The target is an archaeal MoaD family protein: MTSIVFRTFGNISAITKQNQMSMEFEGCTAEDFLNKLIEEFGEDMKKILFPGGSLSDLIFILINGRNIEGLEGLETKIKDGDTVSVLPMTAGG

The starting binder is a nanobody, numbered sequentially along its chain: DVQLVESGGGLVQPGGSLRLSCAASESFFISHFMAWYRQGPGEQRELVAVINPAGLVAYADSVKGRFTISRDNAKNMVYLLMSNLRPEDTAVYYCNRIEAGPWGQGTQVTVSS

Folding the sequences together gives this model.
Amino acid sequence: MTSIVFRTFGNISAITKQNQMSMEFEGCTAEDFLNKLIEEFGEDMKKILFPGGSLSDLIFILINGRNIEGLEGLETKIKDGDTVSVLPMTAGG
Amino acid sequence: DVQLVESGGGLVQPGGSLRLSCAASESFFISHFMAWYRQGPGEQRELVAVINPAGLVAYADSVKGRFTISRDNAKNMVYLLMSNLRPEDTAVYYCNRIEAGPWGQGTQVTVSS
């Protein structure tokens, strides 16, 4: 059981109804946490995160501000007390 | 180490506009997700807008369509253009890396009729 602070925005926060919340999940990786989000919030969350069966190129996952793409990707370990941000981003102007 | 200076706040009527600026004392921005936060009276600090190094953006639902985050690579600056301001936008606005501390002093935005 891993306890974290979850932060998010945009269409994800429209589903969670909050931009920040405490969450617990079984496992220790970013992928394990994304699976918890799908379990908790259902198909709408899954479609946002995995629109073609793989993680969307517009979803950015940060663990304590560090992008998992620069770490171990979805296998990056999450520890108790970490802040995990899942950010659906679009082109800016 | 890193010092963040927010500016551009002020008193404005509902429907008005303001442009906030954020400067850092070093190459703080170049490879990082930058964000604007705000803290209203008696409230927790909330994330308002995010911009990544490539210029992709995300917004809280409460400001989407009214606020625009941007960055200027030449000046190492981050901006928040706020339009159609409402009384509930009243807050101290802060910039930072996402998930970062320490905080600057912020810039007060007050929207009052």

All structures and effects described here are model predictions, and none has been checked by experiment.

Design 1, p.Asn52Ile/p.Gly55Arg/p.Ala58Val/p.Glu99Leu, is computed to be strongly unfavorable. In the parent, here the starting nanobody, CDR2 residues Asn52 and Ala58 rest against target Met89 and Phe9 respectively, while Gly55 grazes target Thr90 and Gly92. In CDR3, Glu99 lies along target Asn64 and Gly65. The mutant cannot be placed reliably on the target, so the loss cannot be traced to any one mutation.

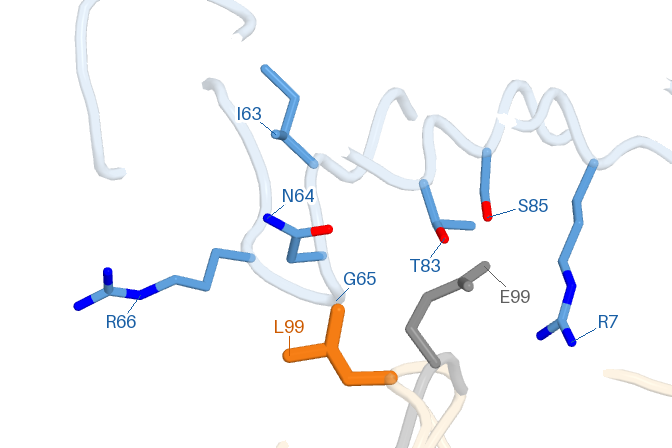
p.Glu99Leu overlaid on the parent's pose near target Arg7, Asn64 and Gly65, with the old side chain gray, the new one orange and the target blue. Only one of the repeated predictions is pictured each time, with dashes for its possible hydrogen bonds; a bond that most other predictions lack is treated as absent in the text.

Design 2 makes the single CDR1 mutation p.Phe33Leu and is computed to be unfavorable. The parent's ring spans a hydrophobic patch formed by target Phe60, Leu62, Leu87 and Met89. Leucine retains only Leu62, and binder Ala58 also loses target Phe9. A smaller nonpolar side chain apparently cannot cover this patch as the broad ring does.

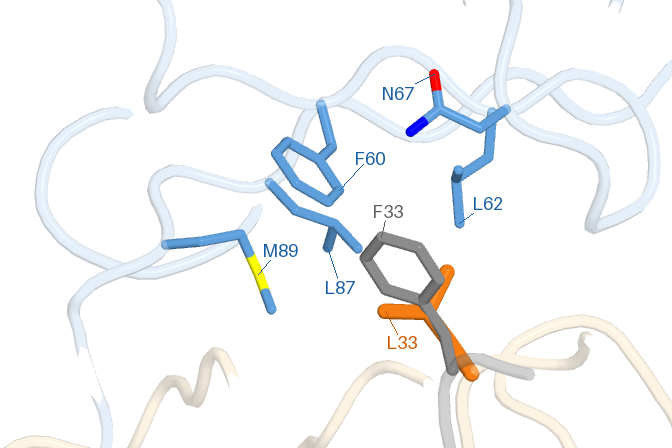
p.Phe33Leu with target Phe60, Leu62, Leu87 and Met89.

For design 3, p.Phe33Val/p.Asn52Leu/p.Leu56Tyr/p.Glu99Tyr, the computed effect is strongly unfavorable. It shrinks Phe33, removes the polar groups of Asn52 and the charge of Glu99, and enlarges CDR2 Leu56, which in the parent nestles against target Phe60, Met89, Thr90 and Ala91. No dependable binding arrangement emerges. Losing the ring at 33 probably contributes, given design 2.

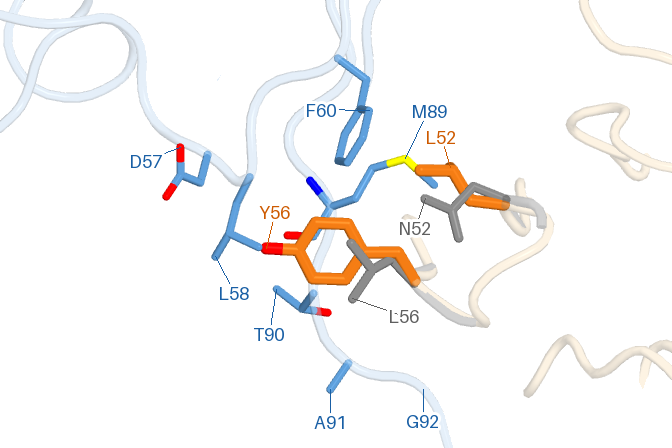
p.Leu56Tyr and p.Asn52Leu overlaid on the parent's pose near target Phe60 and Met89 to Gly92.

Design 4, p.Val50Ile/p.Asn52Arg/p.Gly55Ser/p.Tyr59Phe, is also computed to be strongly unfavorable. All these mutations fall in CDR2, where the parent's Val50 touches target Phe9, Asn52 touches Met89, and Gly55 and Tyr59 only skim the surface. The model finds no convincing placement. A long, charged arginine may fit poorly beside the target's methionine, but its effect is not isolated.

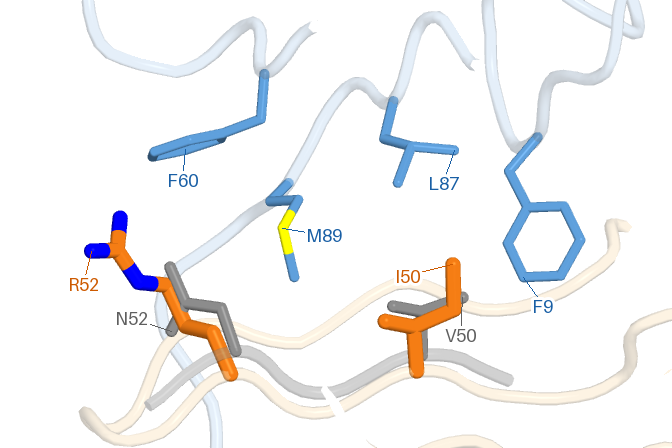
p.Val50Ile and p.Asn52Arg with target Phe9, Phe60, Leu87 and Met89.

Design 5, p.Phe28Ile/p.Glu99Asp, is computed to be favorable. CDR1 position 28 has no lasting target contact with either side chain. Asp99 keeps the glutamate's contacts with target Asn64 and Gly65, and adds a salt bridge to Arg7, contact with Thr83 and a hydrogen bond to the Gly65 backbone. The shorter acid seems well placed for these polar partners in this setting, although an indirect contribution from Ile28 remains possible. This design becomes the parent.

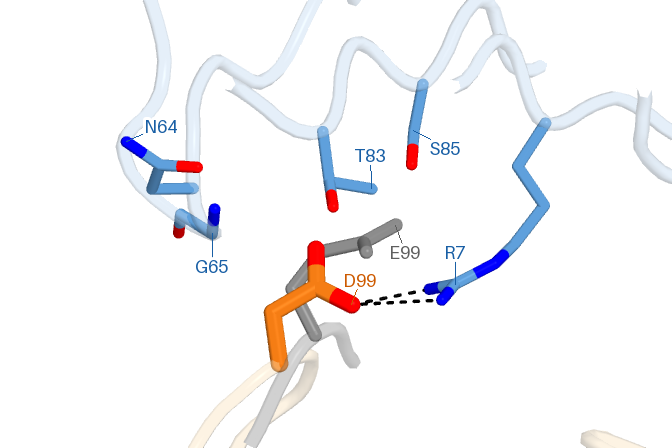
p.Glu99Asp with target Arg7, Asn64, Gly65 and Thr83.

In design 6, p.Asn52Asp alone is computed to be strongly unfavorable. Both side chains make only glancing contact with target Phe60 and Met89, so the contacts do not explain the loss. Since the two residues are nearly the same shape, the cost may come from putting a charge beside a nonpolar surface, or from losing an amide that supports the CDR2 loop.

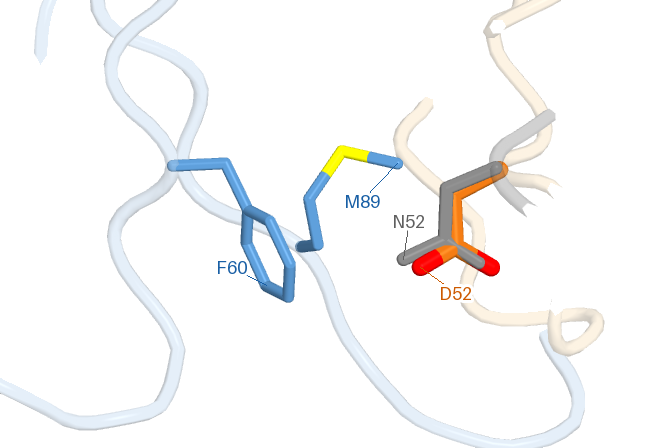
p.Asn52Asp beside target Phe60 and Met89.

Design 7 combines p.His32Asn/p.Ala58Leu/p.Ile98Tyr/p.Gly101Asn and is computed to be favorable. Ala58 reaches only target Met89 in the parent, whereas leucine also meets Phe9, Leu87 and Pro88. In CDR3, Ile98 touches target Leu62 and Gly65, while tyrosine lies across Leu62, Ser85 and Leu87 and hydrogen bonds to Ser85. Positions 32 and 101 stay out of steady contact, binder Ala60 loses target Phe9, and Asp99 loses Asn64. Fuller hydrophobic coverage and the new hydrogen bond plausibly outweigh these losses, though the credit cannot be divided. All four mutations pass into the new parent.

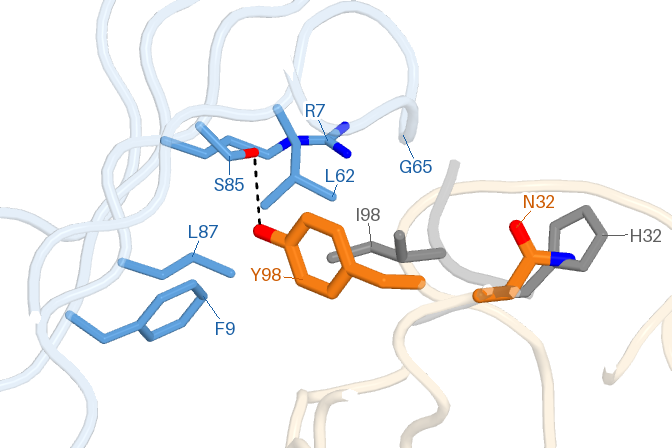
p.Ile98Tyr and p.His32Asn, with target Leu62, Ser85 and Leu87 among the residues shown.

The computed effect of design 8, p.Val50Ile/p.Asn52Ile/p.Gly55His/p.Asp99His, is strongly unfavorable. In the parent, Val50 now touches target Met89, Gly55 forms a backbone hydrogen bond with Gly92, and Asp99 pairs with Arg7. The mutant has no trustworthy docked structure. Histidine cannot supply the negative charge for that salt bridge, and replacing Gly55 could restrict the loop, but the loss of Asn52 might be enough by itself.

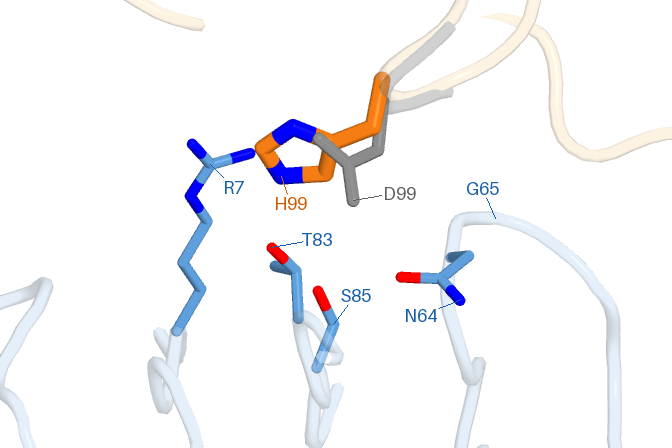
p.Asp99His overlaid on the parent's pose near target Arg7, Thr83 and Ser85.

Design 9, p.Leu58Pro, is computed to be strongly unfavorable. The parent's leucine sits among target Phe9, Leu87, Pro88 and Met89, and with proline the complex is no longer predicted reliably. Proline has less reach, lacks a backbone NH and constrains the chain. It may therefore also disturb neighboring Val57, whose backbone hydrogen bonds to that of target Thr90.

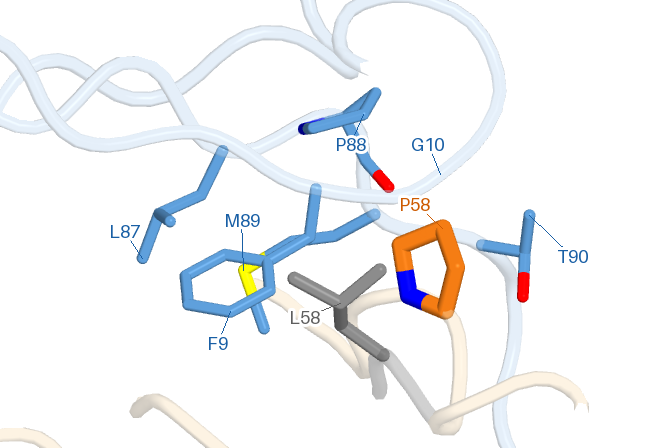
p.Leu58Pro overlaid on the parent's pose near target Phe9, Leu87, Pro88 and Met89.

Design 10, p.Asn52Val, is likewise computed to be strongly unfavorable. Asn52 only brushes target Phe60 and Met89, yet with valine the binder's position becomes uncertain. Because a nonpolar replacement fares badly as well as a charged one, charge cannot be the whole explanation. A role for the asparagine amide in shaping CDR2 would fit both results.

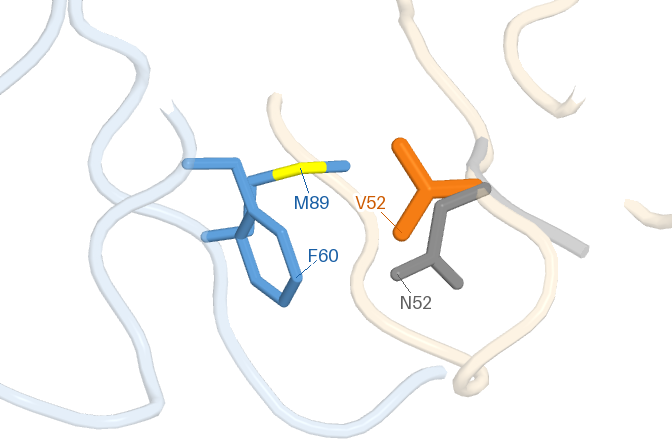
p.Asn52Val overlaid on the parent's pose beside target Phe60 and Met89.

Design 11, p.Ile30Arg/p.Leu58Asp/p.Asp99Glu/p.Ala100Gly, is computed to be roughly neutral. Asp58 keeps target Phe9 but gives up Leu87, Pro88 and Met89, while binder Val50 and Ala60 gain contact with Phe9. Glu99 preserves the salt bridge to target Arg7 and adds a hydrogen bond to Ser85, so either acid can serve in this setting. Positions 30 and 100 have no persistent contacts. The gains may offset the reduced packing at 58, and the parent is retained.

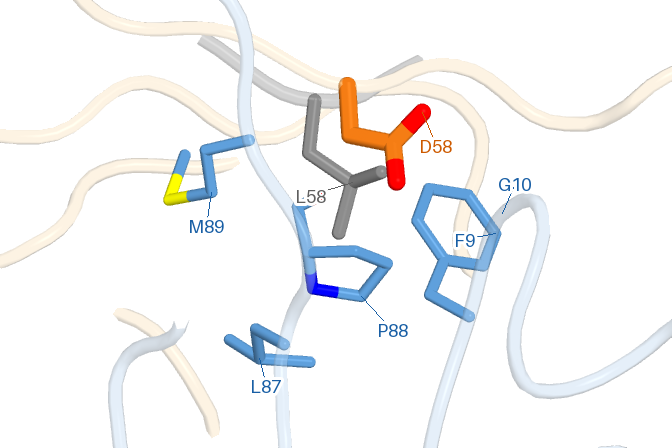
p.Leu58Asp with target Phe9, Leu87, Pro88 and Met89.

Design 12 carries only p.Ser31Gly, in CDR1, and is computed to be favorable. Neither serine nor glycine makes steady contact with the target, so the interface offers no direct explanation. Glycine allows backbone angles that other residues disfavor and might help the loop present nearby Phe33. This design becomes the parent.

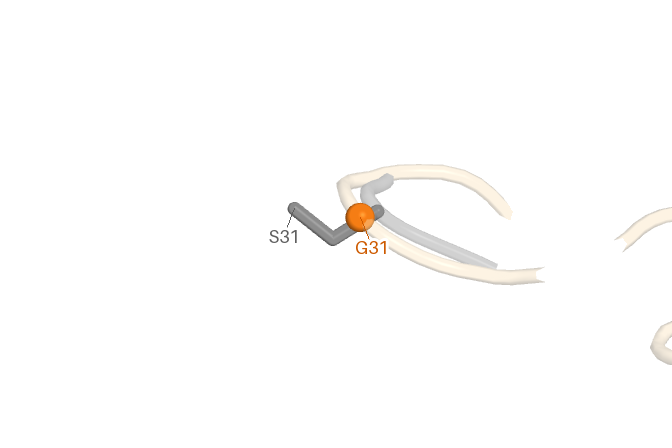
p.Ser31Gly, with no target residue close enough to be drawn.

Design 13, p.Ile51Leu/p.Leu58Gly/p.Arg97Tyr/p.Tyr98Trp, is computed to be strongly unfavorable. Trp98 keeps the tyrosine's contacts, including a hydrogen bond to target Ser85, and adds Gly65. Position 51 still just grazes target Met89. Gly58, however, leaves only faint contact with target Phe9, Pro88 and Met89, and Tyr97 loses the arginine's light touch on Asn64, Gly65 and Arg66. Although binder Val50 gains target Phe9, the changes at 58 and 97 are the more visible liabilities, and tryptophan cannot be judged separately.

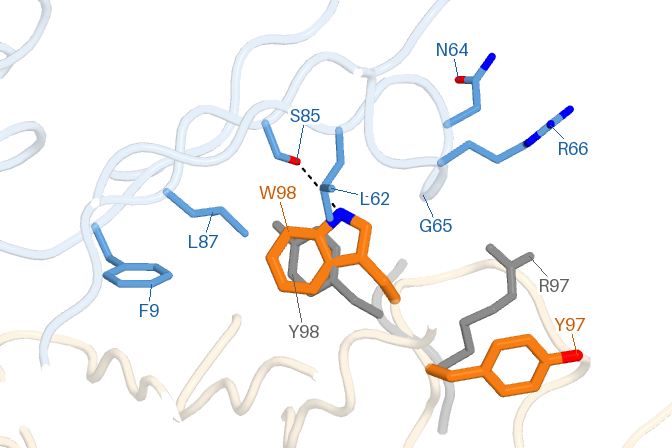
p.Tyr98Trp and p.Arg97Tyr with target Leu62, Asn64 to Arg66, Ser85 and Leu87.

For design 14, p.Phe33Thr/p.Arg97Ile, the result is computed to be strongly unfavorable. Phe33 in this parent contacts target Phe60, Leu62, Asn67, Leu87 and Met89, whereas Arg97 is peripheral. The mutant yields no credible complex. Small, polar threonine is an unlikely substitute for the ring, though Ile97 may share the responsibility.

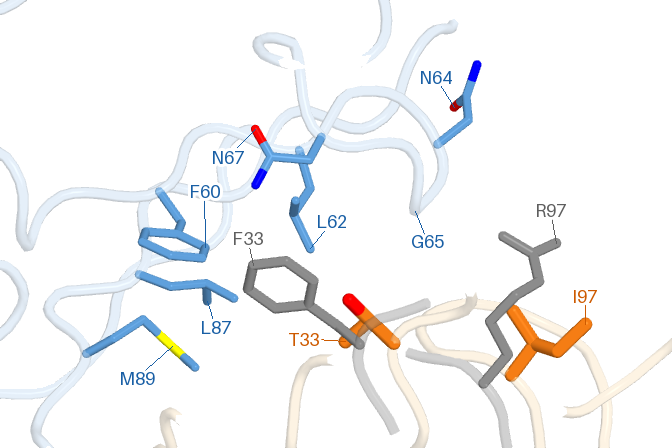
p.Phe33Thr and p.Arg97Ile with target Phe60, Leu62, Asn64, Gly65, Leu87 and Met89.

Design 15 alters CDR2 with p.Ile51His/p.Leu56Arg/p.Val57Ile/p.Leu58Ile and is computed to be strongly unfavorable. The parent's Leu56 fits against target Leu58, Phe60, Met89, Thr90 and Ala91, while Val57 pairs with the Thr90 backbone and touches Gly92. The mutant's placement is unresolved. Arginine brings charge to a largely nonpolar site, and isoleucine at binder position 58 branches closer to the backbone than leucine, so several mutations could be disruptive.

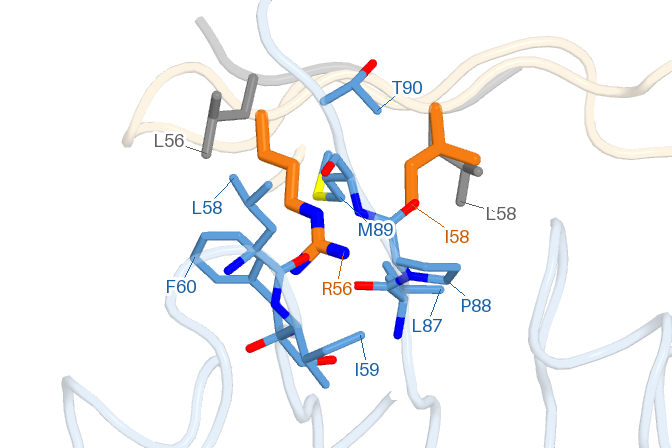
p.Leu56Arg and p.Leu58Ile overlaid on the parent's pose near target Leu58, Phe60 and Leu87 to Thr90.

In design 16, p.Phe33Met is computed to be strongly unfavorable. Methionine holds on to target Phe60, Leu62 and Met89 but loses Asn67 and Leu87, and binder Tyr98 loses Leu87 as well. Together with the leucine result, this suggests that hydrophobicity alone is insufficient. The flat, rigid ring may both cover the patch and help seat Tyr98.

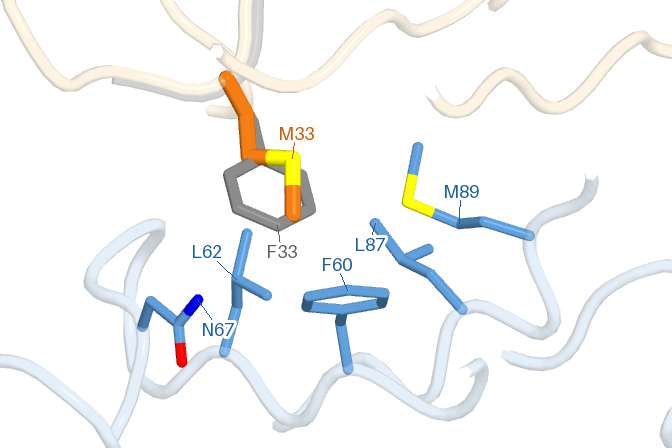
p.Phe33Met with target Phe60, Leu62, Asn67, Leu87 and Met89.

Design 17, p.Ile30Arg/p.Leu58Ala/p.Tyr98Phe/p.Ala100Gly, is computed to be strongly unfavorable. Ala58 scarcely reaches target Phe9, Pro88 and Met89. Phe98 preserves the ring's packing but has no hydroxyl to bond with target Ser85. Elsewhere, binder Phe33 loses target Leu87 and Asn52 loses Met89. The mutations at 30 and 100 make no steady contacts and also occur in neutral design 11, which points toward positions 58 and 98 as the likelier causes.

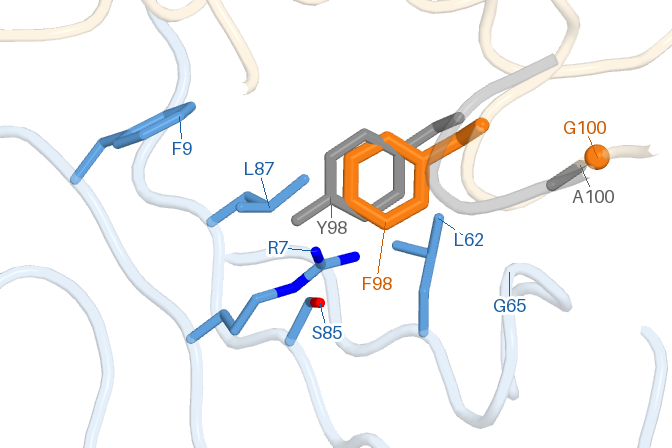
p.Tyr98Phe and p.Ala100Gly, with target Leu62, Ser85 and Leu87 among the residues shown.

The outcome of design 18, p.Leu58Asp/p.Tyr98Phe/p.Asp99Glu/p.Asn101Thr, is computed to be strongly unfavorable. Asp58 and Glu99 behave much as in design 11, with the same gains for binder Val50 and Ala60 on target Phe9, and Asp58 also hydrogen bonds to the target Gly10 backbone. Position 101 remains out of contact. Phe98 again loses the hydrogen bond to target Ser85. The comparison suggests that the tyrosine hydroxyl matters even when Glu99 bonds to that serine, although the two designs also differ at positions 30, 31, 100 and 101.

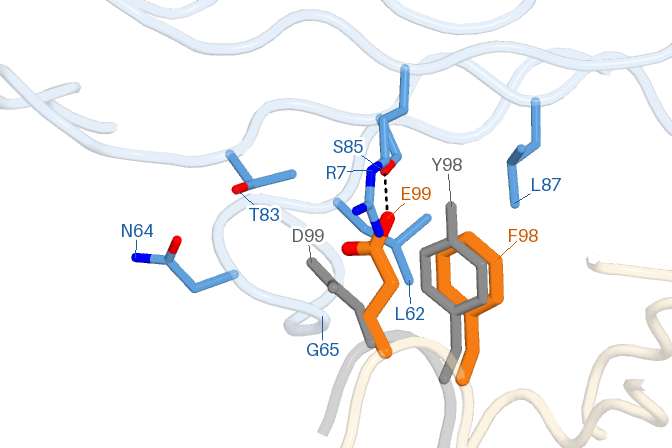
p.Tyr98Phe and p.Asp99Glu with target Arg7, Leu62, Ser85 and Leu87.

Design 19, p.Leu56Trp/p.Arg97His, is computed to be unfavorable. Tryptophan meets the same target residues as leucine, namely Leu58, Phe60, Met89, Thr90 and Ala91, so its bulk brings no new partners. His97 loses the arginine's slight contact with target Asn64 to Arg66, and binder Asn52 loses Met89. Either a crowded CDR2 or the loss of Arg97 could account for the decline.

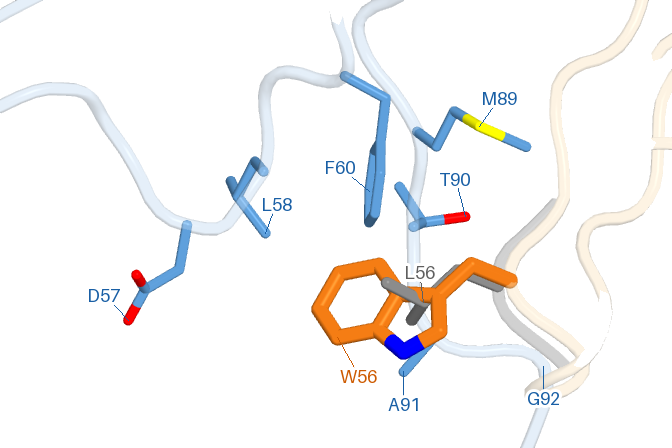
p.Leu56Trp with target Leu58, Phe60, Met89, Thr90 and Ala91.

The best overall is design 12, which carries p.Phe28Ile/p.Ser31Gly/p.His32Asn/p.Ala58Leu/p.Ile98Tyr/p.Glu99Asp/p.Gly101Asn. It is computed to be strongly favorable relative to the starting nanobody, and its interface is predicted with confidence.

Its sequence is: DVQLVESGGGLVQPGGSLRLSCAASESIFIGNFMAWYRQGPGEQRELVAVINPAGLVLYADSVKGRFTISRDNAKNMVYLLMSNLRPEDTAVYYCNRYDANPWGQGTQVTVSS

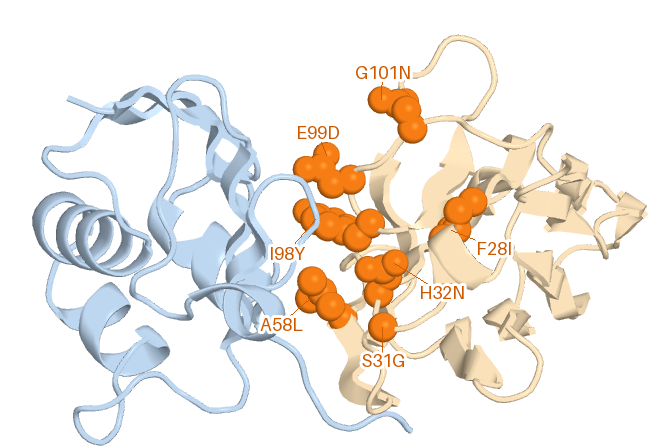
The final complex, with the target pale blue, the binder pale orange and the side chains that differ from the start as orange spheres.

For this target, the predictions favor a binder that covers the hydrophobic surface of Phe9, Phe60, Leu62, Leu87 and Met89 and meets the polar groups beside it. Binder Phe33 supplies a broad aromatic ring at the center. Leucine at 56 suits target Phe60 and Met89 to Ala91, and leucine at 58 suits Phe9 and Leu87 to Met89, although aspartate at 58 is tolerated in one combination. Binder Val57 contributes a backbone hydrogen bond to target Thr90, while framework Leu47 rests on Phe9 and Val50 on Met89. In CDR3, the preferred pairing is a hydrogen-bonding aromatic at 98, with tyrosine reaching target Ser85, and an acid at 99 facing Arg7.

The predictions also favor keeping Asn52 and placing glycine at 31, for reasons their contacts do not reveal. They weigh most clearly against nonaromatic replacements for Phe33, aspartate or valine at 52, and proline at 58. With less certainty, since these mutations only appear in combinations, they also disfavor removing the Tyr98 hydroxyl or the charge at 99, shrinking position 58 to alanine or glycine, and replacing Gly55, Leu56 or Arg97.